Designing a minibinder against FabG

How does a small protein grip a surface that offers both backbone hydrogen-bonding groups and greasy side chains, with charges nearby? That is the problem posed by this site on FabG, the 3-oxoacyl-[acyl-carrier-protein] reductase of Pseudomonadota, where a strand lies among helices. Every structure and binding change here is a computational prediction, not an observation.

Target sequence: MKEAGFGRILNMSSRAALGKELRSAYAATKAGLLGMTRVWALELGRFGITANAIGPGPIRTELFERANPPDSPRTQAIIDSIPVKRLGMPDDIAQAAAFFLDARSGFVTGQVLYVCGGMTVGVAGV

Starting binder, 64 residues: MSLDEIVRSLDGELAALLRRVPVEPGDRIERFRVTYDPETGIYTVELVIRRDGERQYYLIIIQN

Predicted starting complex, target first:
């Protein structure tokens, strides 16, 4: 990678694997993403390599729908906790990833983006 | 092996992500490697594309 002159490192959390312990896993993911992303950004930037991270919110996947049926009060409560009032879709995450992977994004490194419909602003309890 | 062929062989979430890698006509996949560490639950996706003789390196790390 260092000899390439161009690189993109993207660190992502899979919420599907963390569905049972959403709050504690979200906090652990946040801390790990910051540490790894910052180290790589500082070490690799001079080689034309950026390192960034995405922390996703609730995403409508098959696994999510099994645990949270679409018509259930539980699913609606989750949606109500999201400022944009909808679940994310896989393409919402992919779009944010595309931004970080783009060759034109070379001044963006060491960053963590929460693609969550605003959920993390409210949950953090500022 | 083309990126399209690799994407077709994968489950939908990873495929959606890999479709967003900026690929241009004439690009060739030099390396595609997926590793999984069962102790950590971490997937590592390494993709190296050759474009006009220069490597484009992508590393995507997915924490389960």
């Amino acid at each position: 990678m260092k000899e390439a002159g161009f690189g993109r490192i993207l660190n992502m959390s899979s919420r599907a694997a963390l569905g049972k312990e959403l709050r504690s896993a979200y906090a652990a993911t946040k801390a790990g993403l910051l540490g790894m992303t910052r180290v790589w950004a500082l070490e690799l930037g001079r080689f034309g390599i950026t390192a960034n991270a995405i922390g996703p919110g609730p995403i409508r996947t098959e696994l999510f729908e099994r645990a949270n049926p679409p018509d259930s009060p539980r699913t609606q409560a989750i949606i109500d906790s999201i400022p944009v009032k909808r679940l994310g879709m896989p393409d919402d995450i992919a779009q944010a990833a595309a931004f970080f992977l783009d060759a034109r994004s070379g001044f963006v490194t060491g960053q963590v983006l929460y693609v969550c419909g605003g959920m993390t602003v409210g949950v953090a309890g500022v | 092996m083309s990126l399209d062929e690799i994407v077709r062989s994968l489950d939908g979430e990873l495929a959606a992500l890999l479709r967003r890698v900026p690929v241009e006509p004439g690009d060739r996949i030099e390396r595609f490697r997926v590793t999984y560490d069962p102790e950590t639950g971490i997937y590592t996706v390494e993709l190296v594309i050759r474009r006009d003789g220069e490597r484009q390196y992508y590393l995507i790390i997915i924490q389960n």

The binder's third strand pairs with the target's strand, while its second helix lies against target residues A94 to A98. Each candidate is compared with the working design, the best so far. Mutations are always in the binder, and target residues are marked as such.

Binder V21, in a loop, grazes target L101, and strand residue L59 rests on target M1 and I9. How do V21I and L59I rate as changes to binding?

Prediction: Neutral, most likely, and neither is kept. I59 loses target I9 but retains its backbone hydrogen bonds, while I21 remains peripheral.

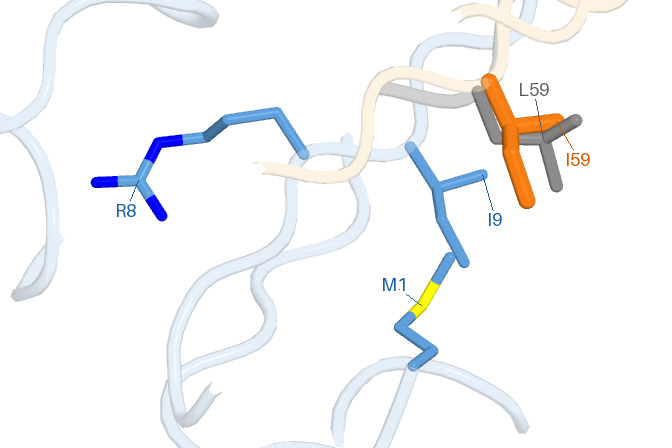
L59I beside target M1, R8 and I9, with the old side chain gray, the new one orange and target residues blue. In every panel, a dashed line is a polar contact in that particular model; only those that persist from model to model count as bonds in the text.

Helix residue A16 hardly reaches target A94, and strand residue I60 only brushes target L10 and M12. With A16L and I60M, would the binder hold on more firmly?

Prediction: Yes, more firmly, and both enter the working design. L16 meets target P90, and M60 meets target M12. Added nonpolar contact is a plausible cause, though neither mutation is tested alone.

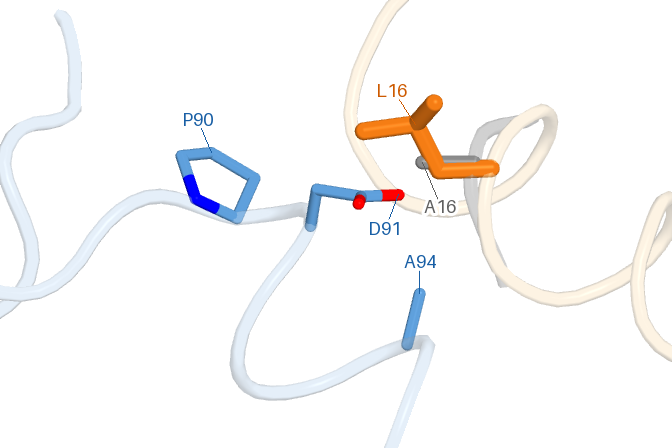
A16L with target P90, D91 and A94.

On the helix, L17 touches target M12 and A94. R20 forms a salt bridge with target D91, hydrogen-bonds to Q95 and lies along A94 and A98. Do L17Y and R20K hurt binding?

Prediction: Yes, they hurt, and are dropped. Y17 trades its contacts for target I93, and K20 loses target D91 and A98. Binder E13 and R19 gain salt bridges, but these apparently cannot offset the disturbed packing.

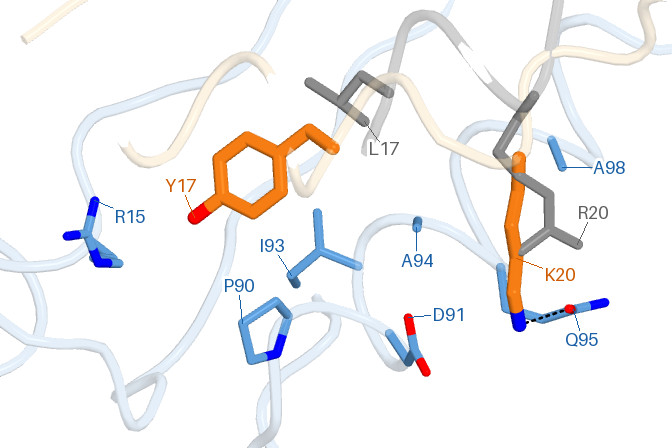
R20K and L17Y with target D91, I93, A94, Q95 and A98.

Y57 leans on target M1 and pairs its backbone with target F6 and R8, while terminal N64 skims target S14 and L18. Is the Y57H, N64Y variant a poorer binder?

Prediction: Yes, a poorer one, so it is set aside. H57 keeps the same partners, Y64 settles on target S14, and binder M60 slips off target M12. These contacts offer no clear explanation.

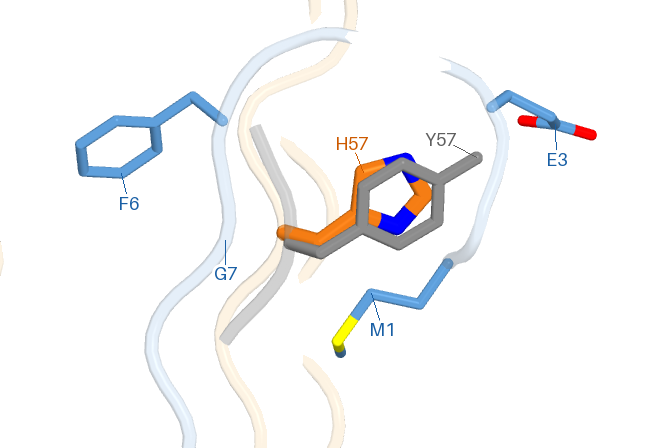
Y57H with target M1, E3, F6 and G7.

On the strand, R55 makes a salt bridge with target E3, and I62 touches target M12. Would R55K and I62M hurt how the binder sticks?

Prediction: No, likely no real effect, and the working design stands. M62 preserves its contact, while K55 gives up the salt bridge, suggesting that this ion pair is dispensable.

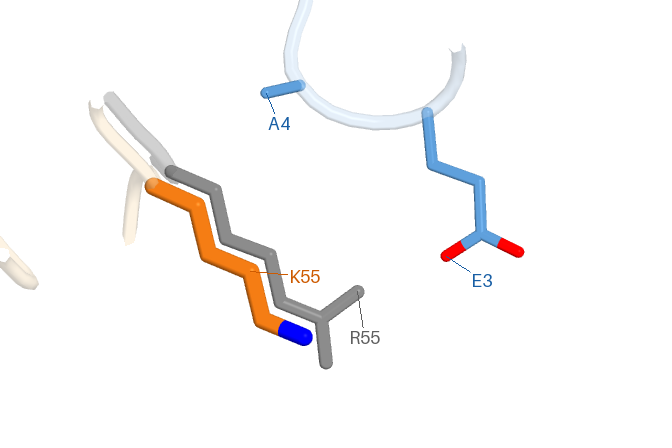
R55K with target E3 and A4.

L16 touches target P90, R20 bridges to target D91, Q56 rests on target F6, and Y57 on target M1. Are L16I, R20A, Q56L and Y57F expected to increase affinity?

Prediction: No change is expected, and none is adopted. I16 adds target I93 and A94, A20 sits on A97 and A98, L56 keeps F6, and F57 adds A4. This packing, with a new salt bridge from binder R19 to target D91, may compensate for the lost arginine.

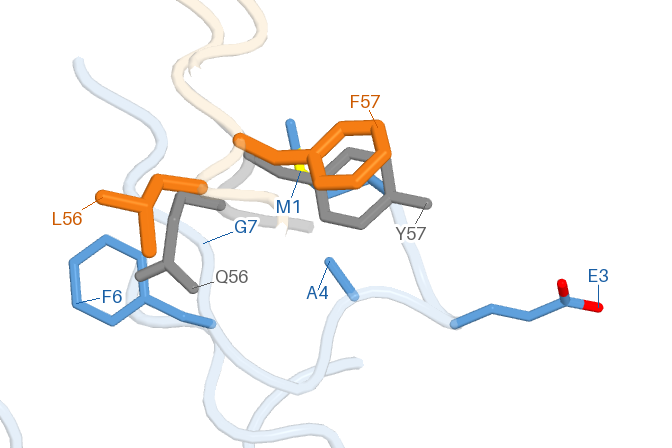
Y57F and Q56L with target M1, A4 and F6.

Q56 lies against target F6, and Y58 spans target F6, R8 and L101. How do Q56R and Y58E rate?

Prediction: Very harmful, most likely, and both are discarded. No reliable bound arrangement emerges. Replacing an aromatic ring with a charge on this largely nonpolar patch may be responsible, but Q56R could contribute.

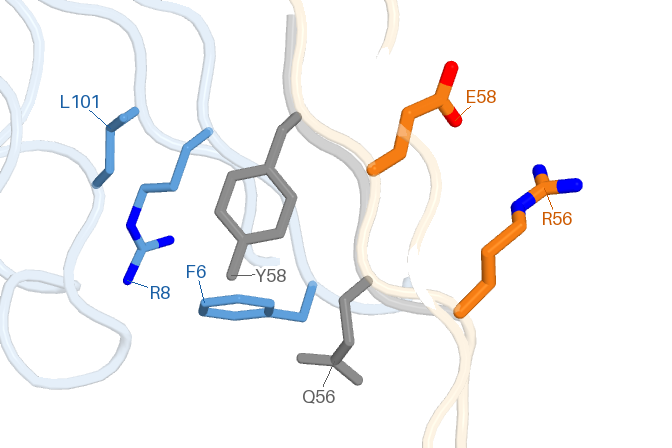
Y58E and Q56R with target F6, R8 and L101.

R20 still pairs with target D91, and loop residue P22 touches target L101. Would R20E and P22E give a firmer hold?

Prediction: No, a looser one, and neither stays. E20 shifts to target A98 and L101, E22 finds no lasting partner, and binder L16, L17 and Y58 each lose a contact. Two new carboxylates probably suit this greasy surface poorly, with target D91 and D102 nearby.

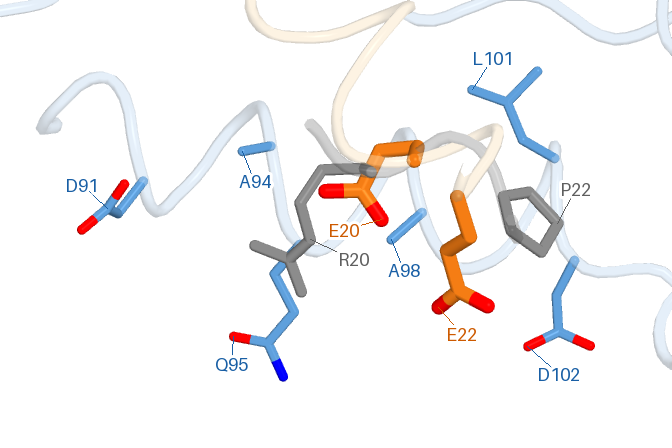
R20E and P22E with target D91, A98, L101 and D102.

E13 touches target P90, V21 grazes target L101, and L59 and M60 rest on target I9 and M12 respectively. Do E13S, V21M, L59A and M60A hurt binding?

Prediction: Yes, severely, and all are dropped. S13 disengages, M21 stays marginal, and both alanines lose their packing, although A59 keeps its backbone bonds. Strand pairing seems to need side-chain support, though the blame cannot be divided.

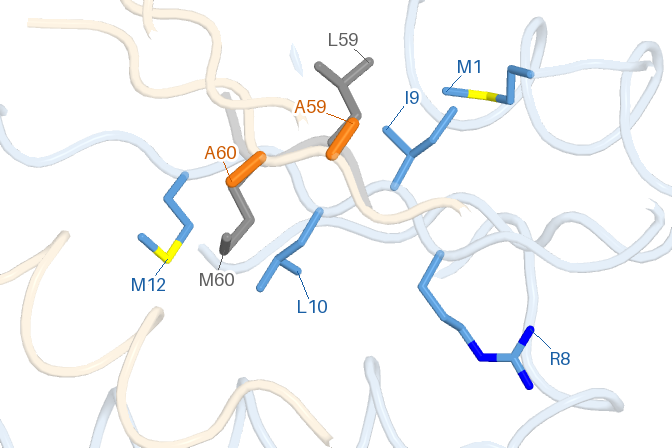
L59A and M60A with target I9, L10 and M12.

E13 contacts target P90, while I61 pairs with the target's backbone at L10 and M12 and touches its N11 and W40. Is the E13L, I61W variant a poorer binder?

Prediction: Yes, poorer, so it is not kept. L13 moves to target I93 and W61 adds target M36, but binder R20 and M60 each lose packing. The bulky indole may shift the fit.

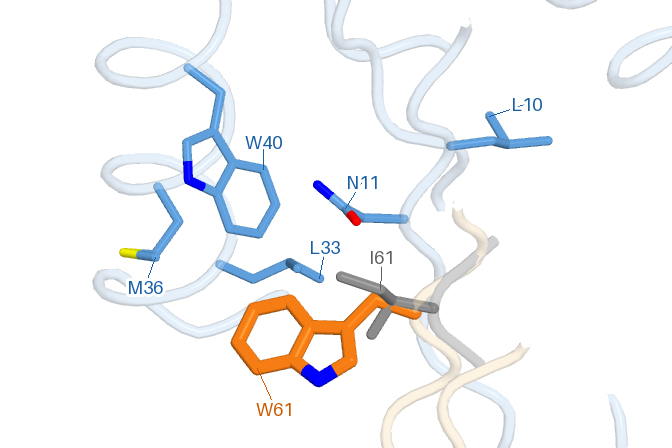
I61W with target N11, M36 and W40.

L16 touches target P90, L17 target M12 and A94, R55 target E3, and I61 target N11 and W40. Would L16F, L17M, R55K and I61R hurt binding?

Prediction: Yes, they are predicted to hurt, and are left behind. F16 keeps target P90, M17 adds A97, K55 loses E3, and R61 hydrogen-bonds to N11. A charge beside target W40 may be costly, but it is only one suspect.

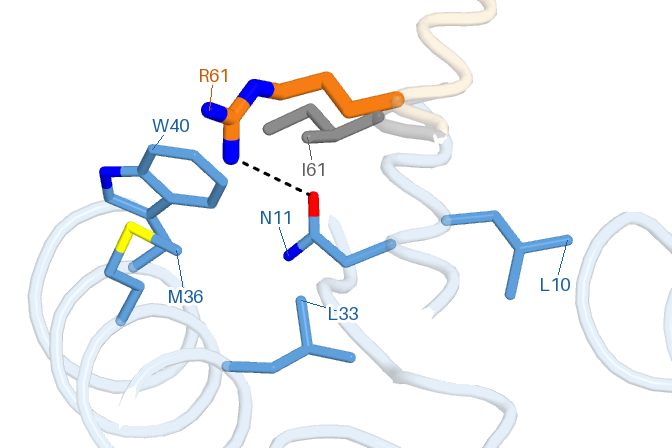
I61R with target N11, M36 and W40.

Helix residue L14 has no regular target partner, while R20 bonds to target D91 and Q95. Are L14M and R20Q expected to increase affinity?

Prediction: Yes, an increase is expected, and both join the working design. Q20 gives up those polar bonds and lies over target A94, A97 and A98, while binder L16 gains A94 and M60 leaves M12. Neutral glutamine may seat the helix better, though M14, still without contacts, could help indirectly.

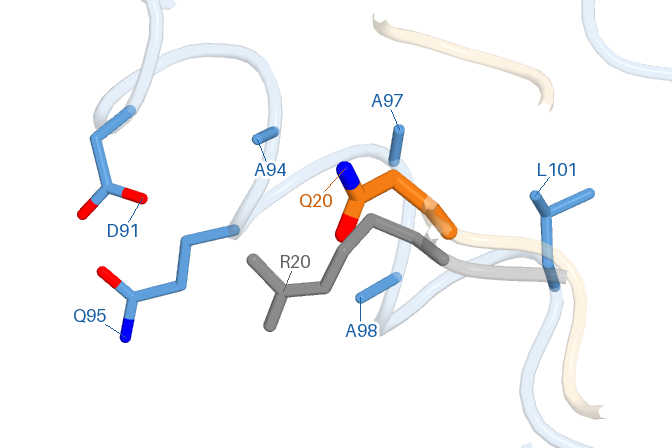
R20Q with target D91, A94, A97 and A98.

L16 now covers target P90, I93 and A94, and L59 touches target M1 and I9. How do L16F and L59Y rate?

Prediction: Harmful, most likely, and neither is retained. F16 loses target I93 and Y59 loses target M1. Flat rings may fit these spots less well than leucine.

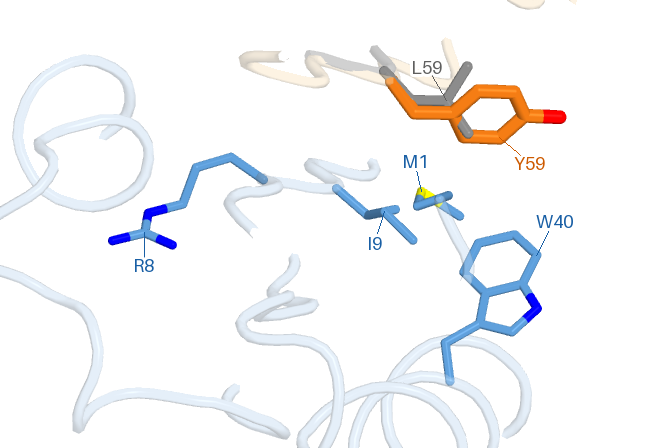
L59Y with target M1, I9 and W40.

E13 hydrogen-bonds to target S14, and Q20 covers target A94, A97 and A98. With E13D and Q20F, would the binder hold more firmly?

Prediction: No, far less firmly, and both are discarded. The shorter D13 loses its bond, F20 misses target A98, and binder L16 leaves target A94. The ring may prop the helices apart, although its effect is not isolated.

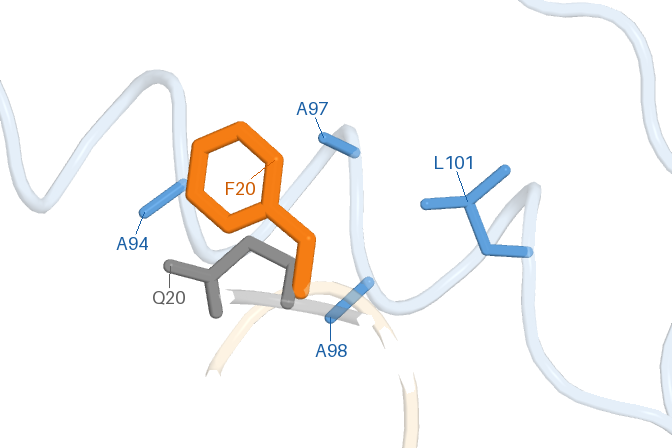
Q20F with target A94, A97 and A98.

M60 now only brushes target L10, and I62 skims target M12 and S14. Do M60R and I62V hurt binding?

Prediction: Yes, greatly, so neither is kept. Both positions remain in slight contact, and binder Y57 loses target A4, which explains little. A charge near the nonpolar strand residues might be to blame.

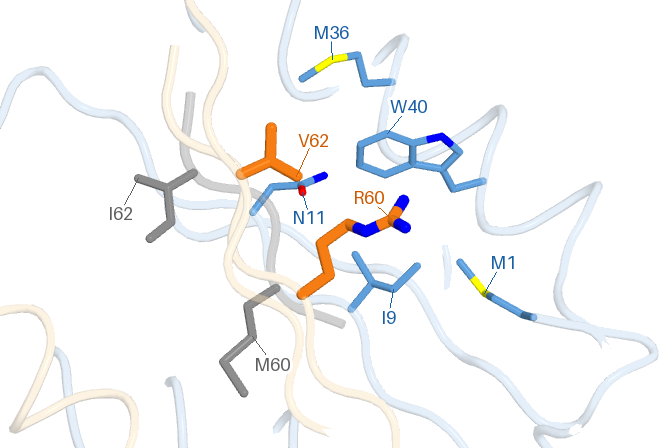
I62V and M60R with target I9, N11, M36 and W40, the old binder laid onto the new pose.

V34, on the binder's first strand, makes no lasting target contact, and M60 grazes target L10. Is the V34A, M60I variant a poorer binder?

Prediction: No, a better one, and both are carried forward. A34 stays uninvolved and I60 still only grazes, so contacts do not explain the gain. Isoleucine's preference for strands may help. Its return also hints that A16L drove the earlier improvement.

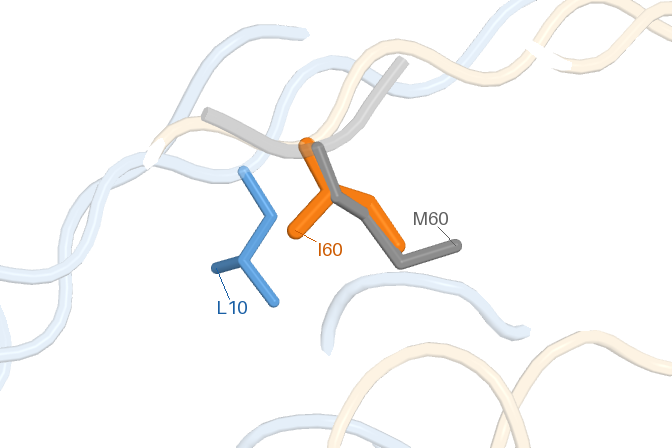
M60I with target L10.

I6 and S9 in the first helix, L10 in a loop and Y43 in the second strand all lack stable target contacts. Would I6L, S9T, L10V and Y43Q hurt binding?

Prediction: No, they should help, and all enter the working design. None engages the target, although binder Q63 gains target N11. The benefit may come indirectly through the binder's fold.

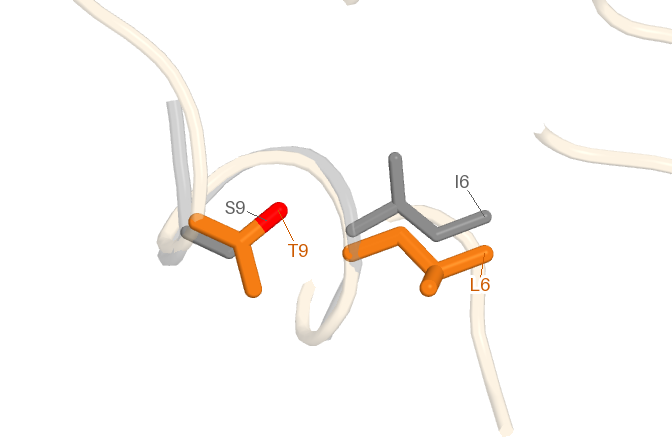
I6L and S9T, with no target residue close enough to be drawn.

I61 touches target N11 and W40, while Q63 touches target N11 and bonds to the backbone at M12 and S14. Are I61M and Q63Y expected to increase affinity?

Prediction: No change is expected, so the working design stands. Y63 reaches target T29, L33 and M36 but drops a hydrogen bond to S14, and M61 loses N11. Gains and losses may cancel.

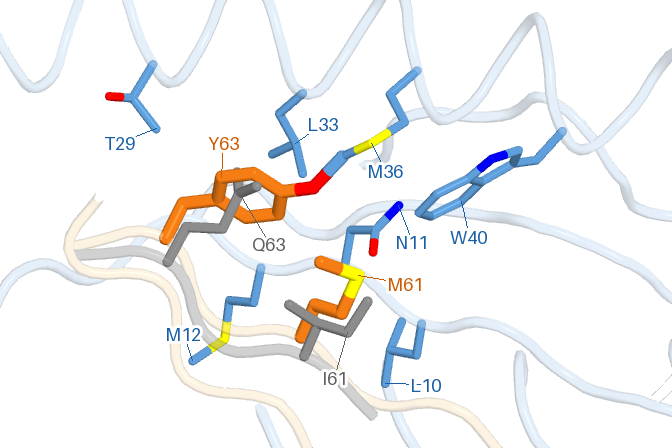
Q63Y and I61M with target N11, T29, L33, M36 and W40.

Q20 covers the target's alanines, Y57 touches target M1, Y58 spans target F6, R8 and L101, and Q63 meets target N11. How do Q20G, Y57F, Y58R and Q63Y rate?

Prediction: Very harmful, most likely, and none is kept. No dependable complex is modelled. Y57F and Q63Y each appeared in neutral candidates, so suspicion falls on helix-weakening G20 and on R58, which puts a positive charge near target R8.

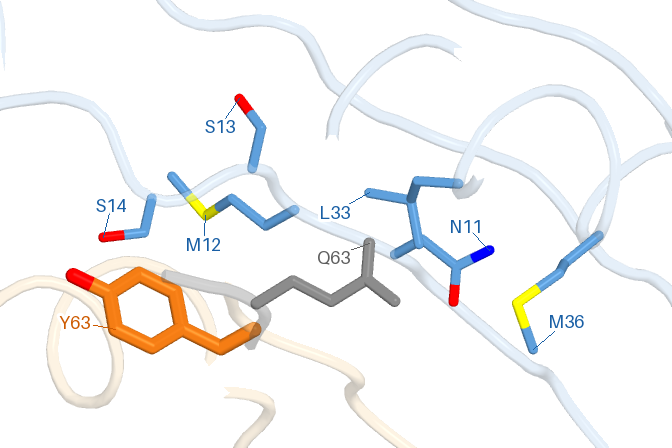
Q63Y with target N11, S14, L33 and M36.

The best design carries I6L, S9T, L10V, L14M, A16L, R20Q, V34A and Y43Q, and is predicted to bind far better than the start.

Final sequence: MSLDELVRTVDGEMALLLRQVPVEPGDRIERFRATYDPETGIQTVELVIRRDGERQYYLIIIQN

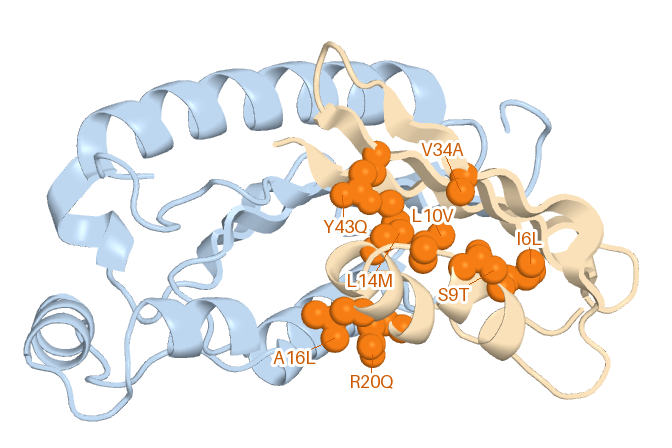
The final complex, with the target pale blue, the binder pale orange and side chains that differ from the start as orange spheres.

The predictions favor a strand whose backbone at binder positions 57, 59, 61 and 63 pairs with target F6 through S14. Its side chains matter too: tyrosine at 58 over target F6, R8 and L101, leucine or isoleucine at 59, isoleucine at 60, and isoleucine or methionine at 61 against target W40. On the helix, they favor aliphatic residues at 16 and 17, facing target P90, I93, A94 and M12, and glutamine at 20 over the target's alanines. Salt bridges from 20 and 55 appear optional.

Judging from mutations made in combination, the predictions disfavor new charges at 22, 58, 60 and 61, glutamate or glycine at 20, aromatic rings at 16, 17, 20, 59 and 61, and trimming 59 and 60 to alanine.